The starting design was a 78-residue helical minibinder that lay with its first two helices against the target, a thiamine-binding protein domain-containing protein from Actinomycetota. All structures and outcomes described here were computed, so each change in binding is a prediction rather than a measurement.

Target sequence, possibly a single domain: MSRVRLEFTVEPFVDAQPGEHVLAAWRAVEGRGYTLSRGPFSSEAVVSAGEAPSLIQEVLRAALWGGATHVSFQVDVLDGDTP

Starting binder sequence: NLFIEKVVSDSVSKRVRHLMRNRGMSELEAYKKMMDLAESAAKFVVREHPEEGVSYEKILKGFEELIEYHTKKVFAEN

Predicted structure:
Amino acid sequence: MSRVRLEFTVEPFVDAQPGEHVLAAWRAVEGRGYTLSRGPFSSEAVVSAGEAPSLIQEVLRAALWGGATHVSFQVDVLDGDTP
Amino acid sequence: NLFIEKVVSDSVSKRVRHLMRNRGMSELEAYKKMMDLAESAAKFVVREHPEEGVSYEKILKGFEELIEYHTKKVFAEN
């Protein structure tokens, strides 16, 4: 099963406190059962390549509805033996 | 403290990459921007990782030292 490393940034950063735009994006990832690494500037998860397109769509929609003014994604394909 | 070293290094490198690739900053501009973000980032880490028991002051110092190191290195190379 192919996996991808999905990193996403959702702005604005609100005084080191996640706003609804960030919380909604986090819920989208965690609601699918993935472990989310939450950094001060971006979030990251390893997800199945097959689910990545719909998850990205859901994260983007949730972030925009929550008031994000910037959303970016980085997707790196993993070769199955890369953690 | 291995947690502080990892979280600081990971956070700084990822944000600098984002600023350079996606926001068009030079390397020097990106590291200078990171200093403006250091307090906010340290507060985030303390709030989101309470189980690590790390102090705000130690995390902030970690951010400031790493950012200053890279800023000076990049400036000296230009």

Binder helix 1 made largely polar contacts with the target's strands, including salt bridges to Glu7, Glu11 and Glu44. Helix 2 lay mostly against the target's loops, and both helices met at target Pro40 and Phe41.

Mutant 1 carried R17Y/F44I/E48R. Binder Arg17 had bonded to target Glu7 and Gln74, binder Phe44 had covered target Trp26 and Arg38 to Pro40, and binder Glu48 had paired with target Arg38. Predicted binding was much weaker, and no reliable complex emerged. Removing two salt bridges and an aromatic ring may all have contributed.

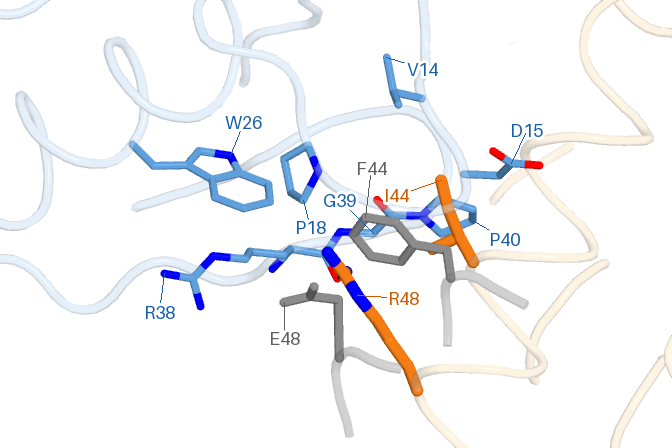
F44I and E48R near target Trp26, Arg38 and Pro40, with old side chains gray, new ones orange and target residues blue. The close-ups each come from a single predicted structure, whose polar contacts are dashed; the text follows the consensus of the predictions, so the two can differ.

Mutant 2, A41G/R47I, altered an alanine resting on target Pro40 and Phe41 and an arginine that touched target Gln17 and hydrogen-bonded to the Ala16 backbone. It was a far poorer predicted binder and could not be placed with confidence. Glycine may have left a gap or loosened the helix, and an isoleucine side chain cannot donate a hydrogen bond.

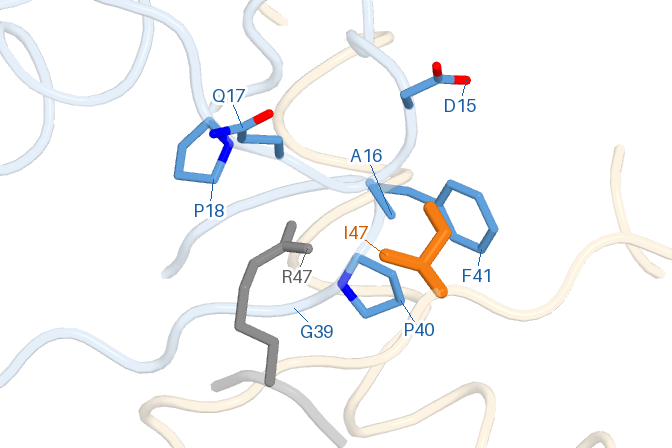
R47I, superimposed on the earlier design's pose, near target Ala16, Gln17 and Pro18.

In mutant 3, L2I/R15Q/Y56F, only binder Arg15 had made steady contacts, pairing with target Glu11 and lying against Phe13 and Phe41. Predicted binding was essentially unchanged. Glutamine kept both aromatic contacts, and binder Ser40 gained a hydrogen bond to target Asp15, suggesting that the salt bridge was dispensable or compensated.

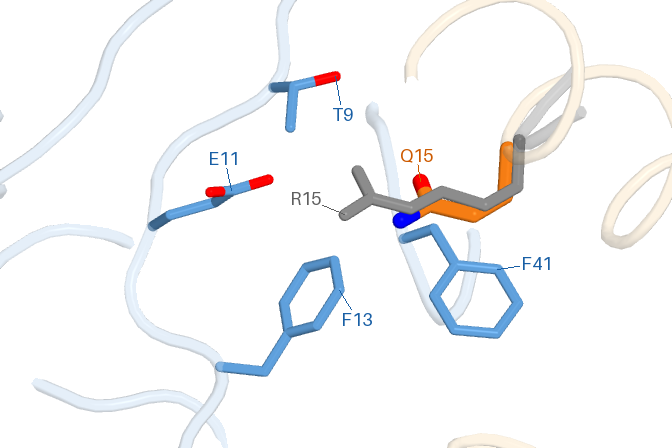
R15Q beside target Glu11, Phe13 and Phe41.

Mutant 4, R47Y/E48F, replaced the residues bonded to the target's Ala16 backbone and Arg38. It was a comparable predicted binder. The tyrosine touched target Ala16, the phenylalanine reached Ala16, Pro18 and Trp26, and binder Lys43 met target Asp15. New packing apparently offset the lost polar bonds.

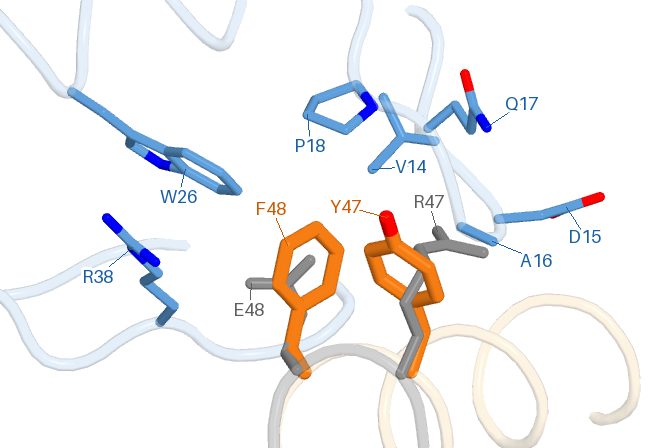
R47Y and E48F near target Ala16, Pro18, Trp26 and Arg38.

Mutant 5 carried R23Y/K43N. Binder Arg23 had bonded to target Glu11 and His70, whereas binder Lys43 had no consistent partner. Predicted binding stayed about level, and the starting sequence remained the working design. Tyrosine hydrogen-bonded to target Glu11 and leaned on His70, which binder Asn22 now also touched, so position 23 did not seem to need a positive charge.

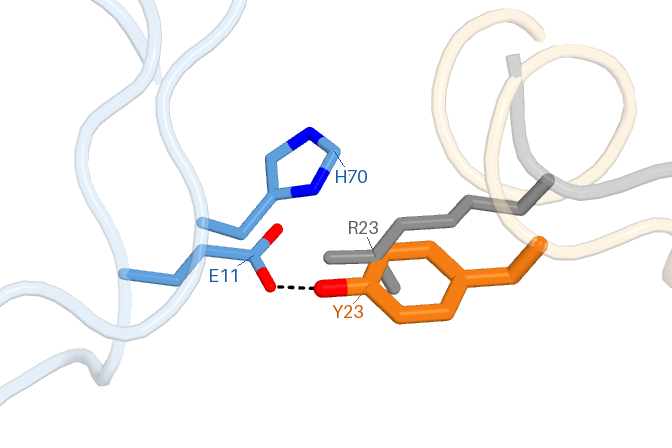
R23Y beside target Glu11 and His70.

Mutant 6, R15G/R23H, replaced both arginines that had formed salt bridges with target Glu11. Predicted binding was much stronger, and this became the working design. Binder His23 hydrogen-bonded to target Glu11, as did binder His18, while the glycine only grazed target Phe41. Binder Asn22, Leu37 and Lys43 gained contacts with target Ser72, Phe13 and Asp15, respectively, although binder Arg17 lost its bond to target Gln74. Removing two long side chains may have let the helices settle more snugly, but neither mutation was tested alone.

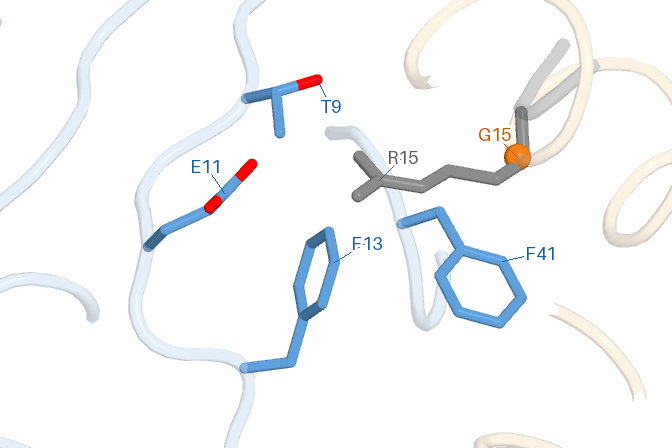
R15G near target Thr9, Glu11, Phe13 and Phe41.

Mutant 7 introduced K14E/H18W. The lysine had paired with target Glu44, and the histidine had touched target Thr9 and His70 while bonding to Glu11. This was a much poorer predicted binder. The glutamate scarcely reached target Ser42, and the tryptophan spread over Glu7, Thr9, Ser42 and Ser72. Its packing probably could not make up for two lost polar interactions and added negative charge near an acidic surface.

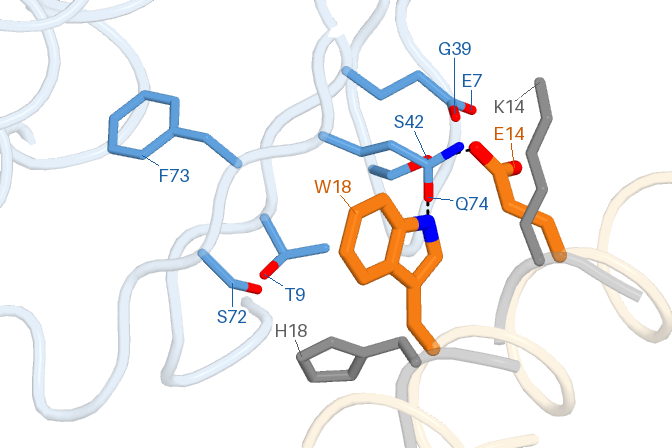
K14E and H18W near target Glu7, Thr9, Ser42 and Ser72.

Mutant 8, H18W/S40M/F44L, changed the same histidine, a serine touching target Asp15, and the phenylalanine spanning target Trp26 and Arg38 to Pro40. Predicted binding was far weaker. Tryptophan touched target Thr9, Glu11 and Phe13 without the hydrogen bond, methionine reached target Asp15 and Phe41, and leucine retained only target Pro40. The salt bridge from binder Arg17 to target Glu7 also disappeared, leaving several plausible causes.

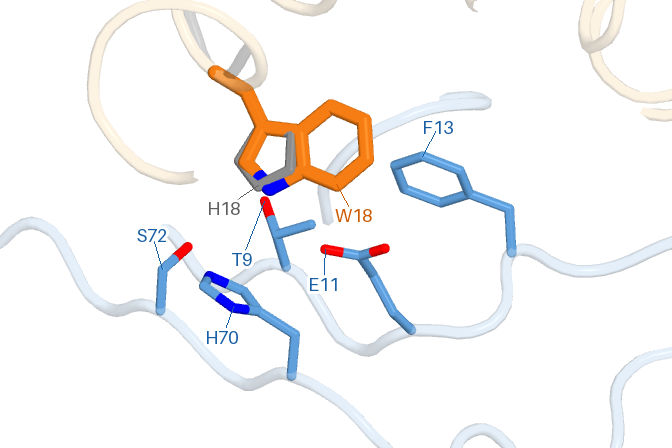
H18W among target Thr9, Glu11, Phe13 and His70.

Mutant 9 combined R21Y/A41F/F44W. Binder Arg21 had hydrogen-bonded to target Gln74, and binder Ala41 and Phe44 had both rested on the target's Pro40 loop. The result was a much poorer predicted binder, with no dependable placement on the target. Two larger side chains may have crowded that loop.

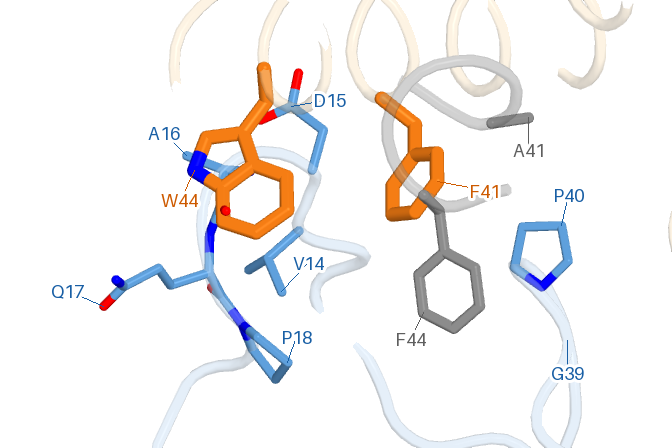
A41F and F44W, superimposed on the earlier design's pose, near target Val14, Pro18 and Pro40.

Mutant 10 carried S13E/S40G/K43H. Binder Ser13 had no steady contact, while binder Ser40 and Lys43 touched target Asp15, the lysine forming a salt bridge. Predicted binding was stronger, and all three mutations entered the working design. The glutamate stayed clear of the target, the glycine and histidine only brushed its Asp15 loop, and binder His18 gained contact with target Phe13. Less crowding at the loop may have helped, though the contacts did not clearly explain the gain.

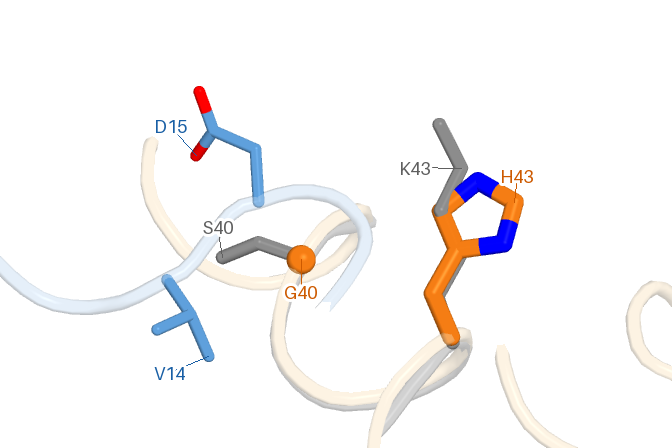
S40G and K43H beside target Val14 and Asp15.

Mutant 11, R17K/F44Q, replaced the arginine paired with target Glu7 and the phenylalanine lying over target Trp26 and Arg38 to Pro40. It was a better predicted binder and became the working design. Lysine made no lasting contact, but glutamine packed against target Val14, Trp26 and Pro40 and hydrogen-bonded to the Arg38 backbone. Binder His43, Val45 and Glu48 added packing with target Ala16, Pro40 and Arg38, respectively. An amide may suit this site by satisfying a backbone group while preserving packing, although its effect was not separated from that of R17K.

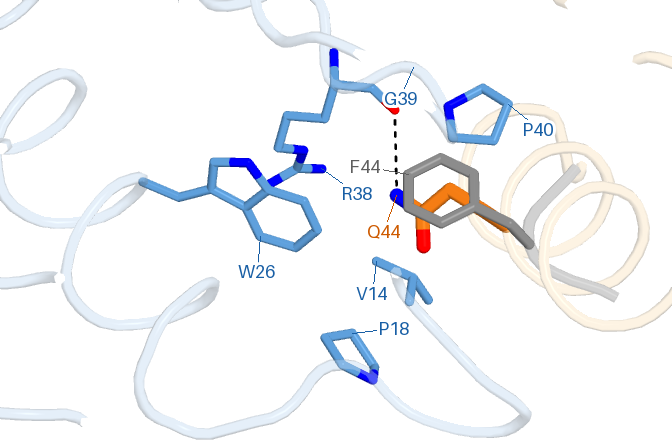
F44Q among target Val14, Trp26, Arg38 and Pro40.

Mutant 12, G15E/G40M, added side chains at two glycines, the first skimming target Phe41 and the second target Val14 and Asp15. Predicted binding was much weaker. Both new residues touched target Phe13 and Phe41, but the glutamate sat close to target Glu11. Binder His18 lost its packing with target Phe13 and His70, and binder Ala41 lost target Pro40. Charge repulsion and added bulk may have displaced the helices.

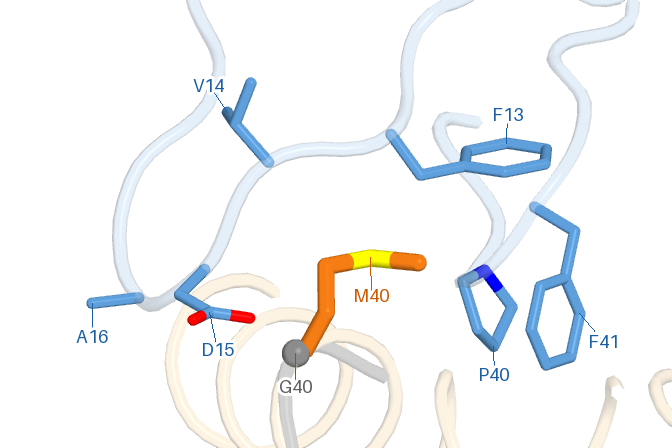
G40M near target Phe13, Val14 and Phe41.

Mutant 13 carried N22T/A41T. The asparagine had lightly touched target His70 and Ser72, and the alanine had sat on target Pro40 and Phe41. This was a far poorer predicted binder. Binder Thr22 grazed target His70 and binder Thr41 kept the alanine's partners, but binder Ser11 lost target Pro40 and Phe41, and binder His18 lost target His70. A branched residue at binder position 41 may have pushed the loop away from helix 1.

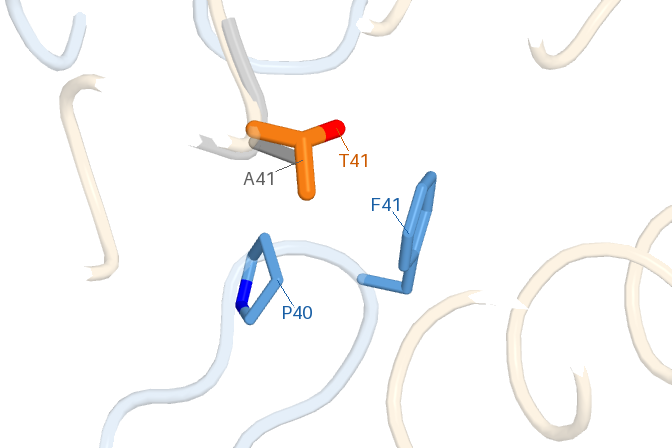
A41T against target Pro40 and Phe41.

In mutant 14, L19I/R21Q/Q44R, the leucine had just reached target Phe13, the arginine had bonded to target Gln74, and the glutamine had bonded to the target's Arg38 backbone. Predicted binding became much weaker. Binder Ile19 and Gln21 had no stable partners, while binder Arg44 bonded to the target's Asp15 backbone and touched Pro18 and Pro40. That bond probably did not compensate for the two lost, or for reduced packing by binder His18 and Leu37.

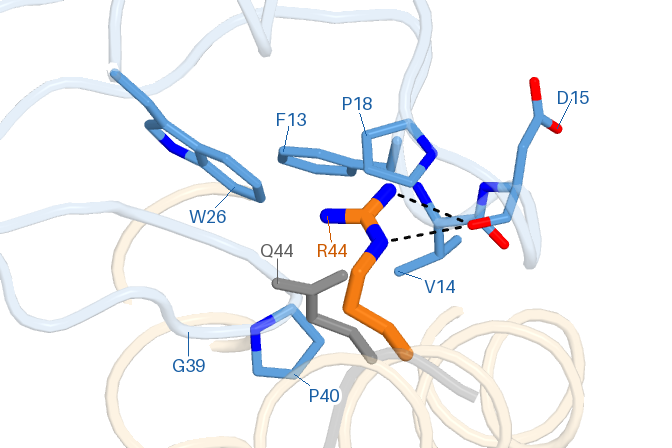
Q44R near target Asp15, Pro18, Trp26 and Pro40.

Mutant 15, K14R/H23Q, changed the lysine paired with target Glu44 and a histidine bonded to target Glu11. It was a much poorer predicted binder, and its position on the target was uncertain. Although the mutations preserved charge and hydrogen-bonding ability, side-chain shape may have mattered at either site.

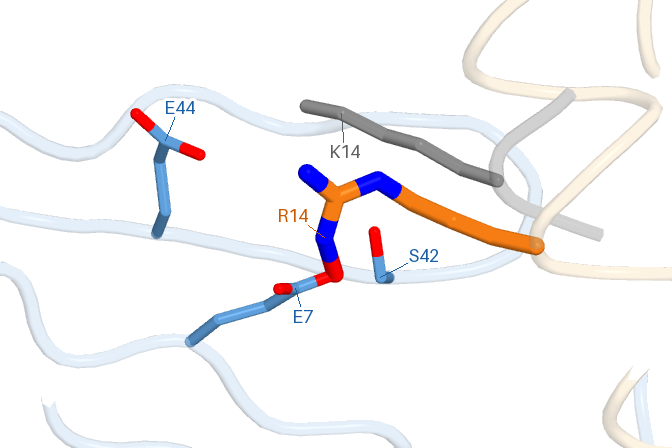
K14R near target Glu7, Ser42 and Glu44.

Mutant 16 carried H18K/H43I. Binder His18 had touched target Thr9, Phe13 and His70 and bonded to Glu11, while binder His43 had rested on target Ala16. Predicted binding was weaker. Isoleucine kept the Ala16 contact, whereas lysine retained only target Thr9 and formed a salt bridge with target Glu7. The new ion pair was probably worth less than the histidine's combined packing and hydrogen bond.

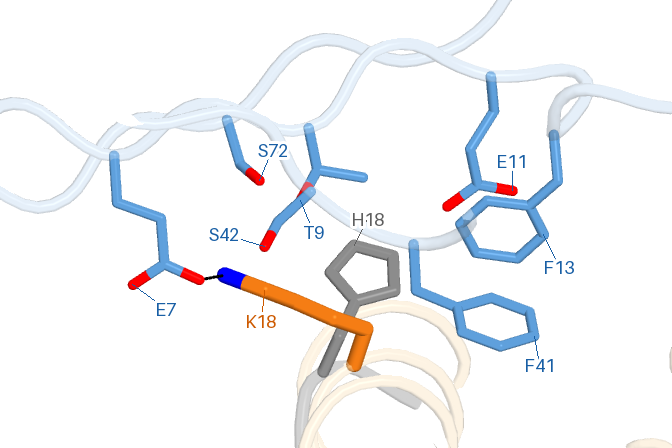
H18K near target Glu7, Thr9, Glu11 and Phe13.

The best design overall was mutant 11, which carried S13E/R15G/R17K/R23H/S40G/K43H/F44Q relative to the start. It was a far better predicted binder than the starting design, with a confidently modelled interface.

Final binder sequence: NLFIEKVVSDSVEKGVKHLMRNHGMSELEAYKKMMDLAEGAAHQVVREHPEEGVSYEKILKGFEELIEYHTKKVFAEN

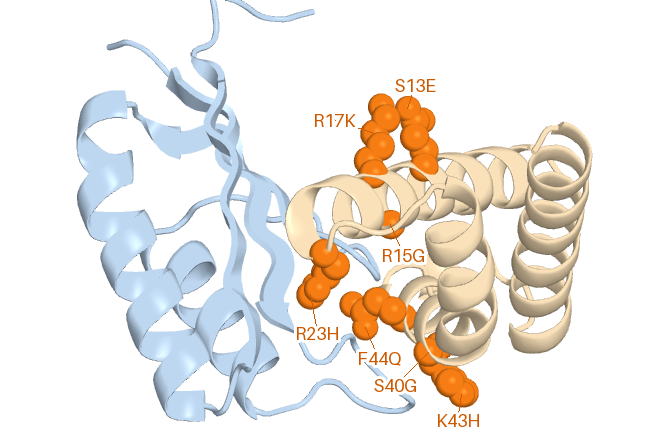
The final complex, with the target pale blue, the binder pale orange and side chains that differ from the start shown as orange spheres.

Taken together, the predictions favored a binder that enclosed target Pro40 and Phe41 with its own Ser11, Met34, Leu37, Ala41 and Val45. Alanine appeared to be the best fit at binder position 41, since mutants containing glycine, threonine or phenylalanine there all fared much worse. Along the target's strands, the favored pairings were binder Lys14 with target Glu44, binder His18 and His23 with target Glu11, and binder Arg21 with target Gln74. On helix 2, the predictions favored glutamine at position 44, which combined packing with a backbone hydrogen bond. Binder Arg47 and Glu48 engaged target Ala16 and Arg38, though an aromatic pair was tolerated in their place.

The predictions also favored leaving room, with glycine at binder positions 15 and 40. They argued against acidic residues at binder positions 14 and 15, tryptophan or lysine at 18, methionine at 40, and isoleucine, leucine, tryptophan or arginine at 44. Because every mutant carried several mutations, each of these preferences was inferred from combinations.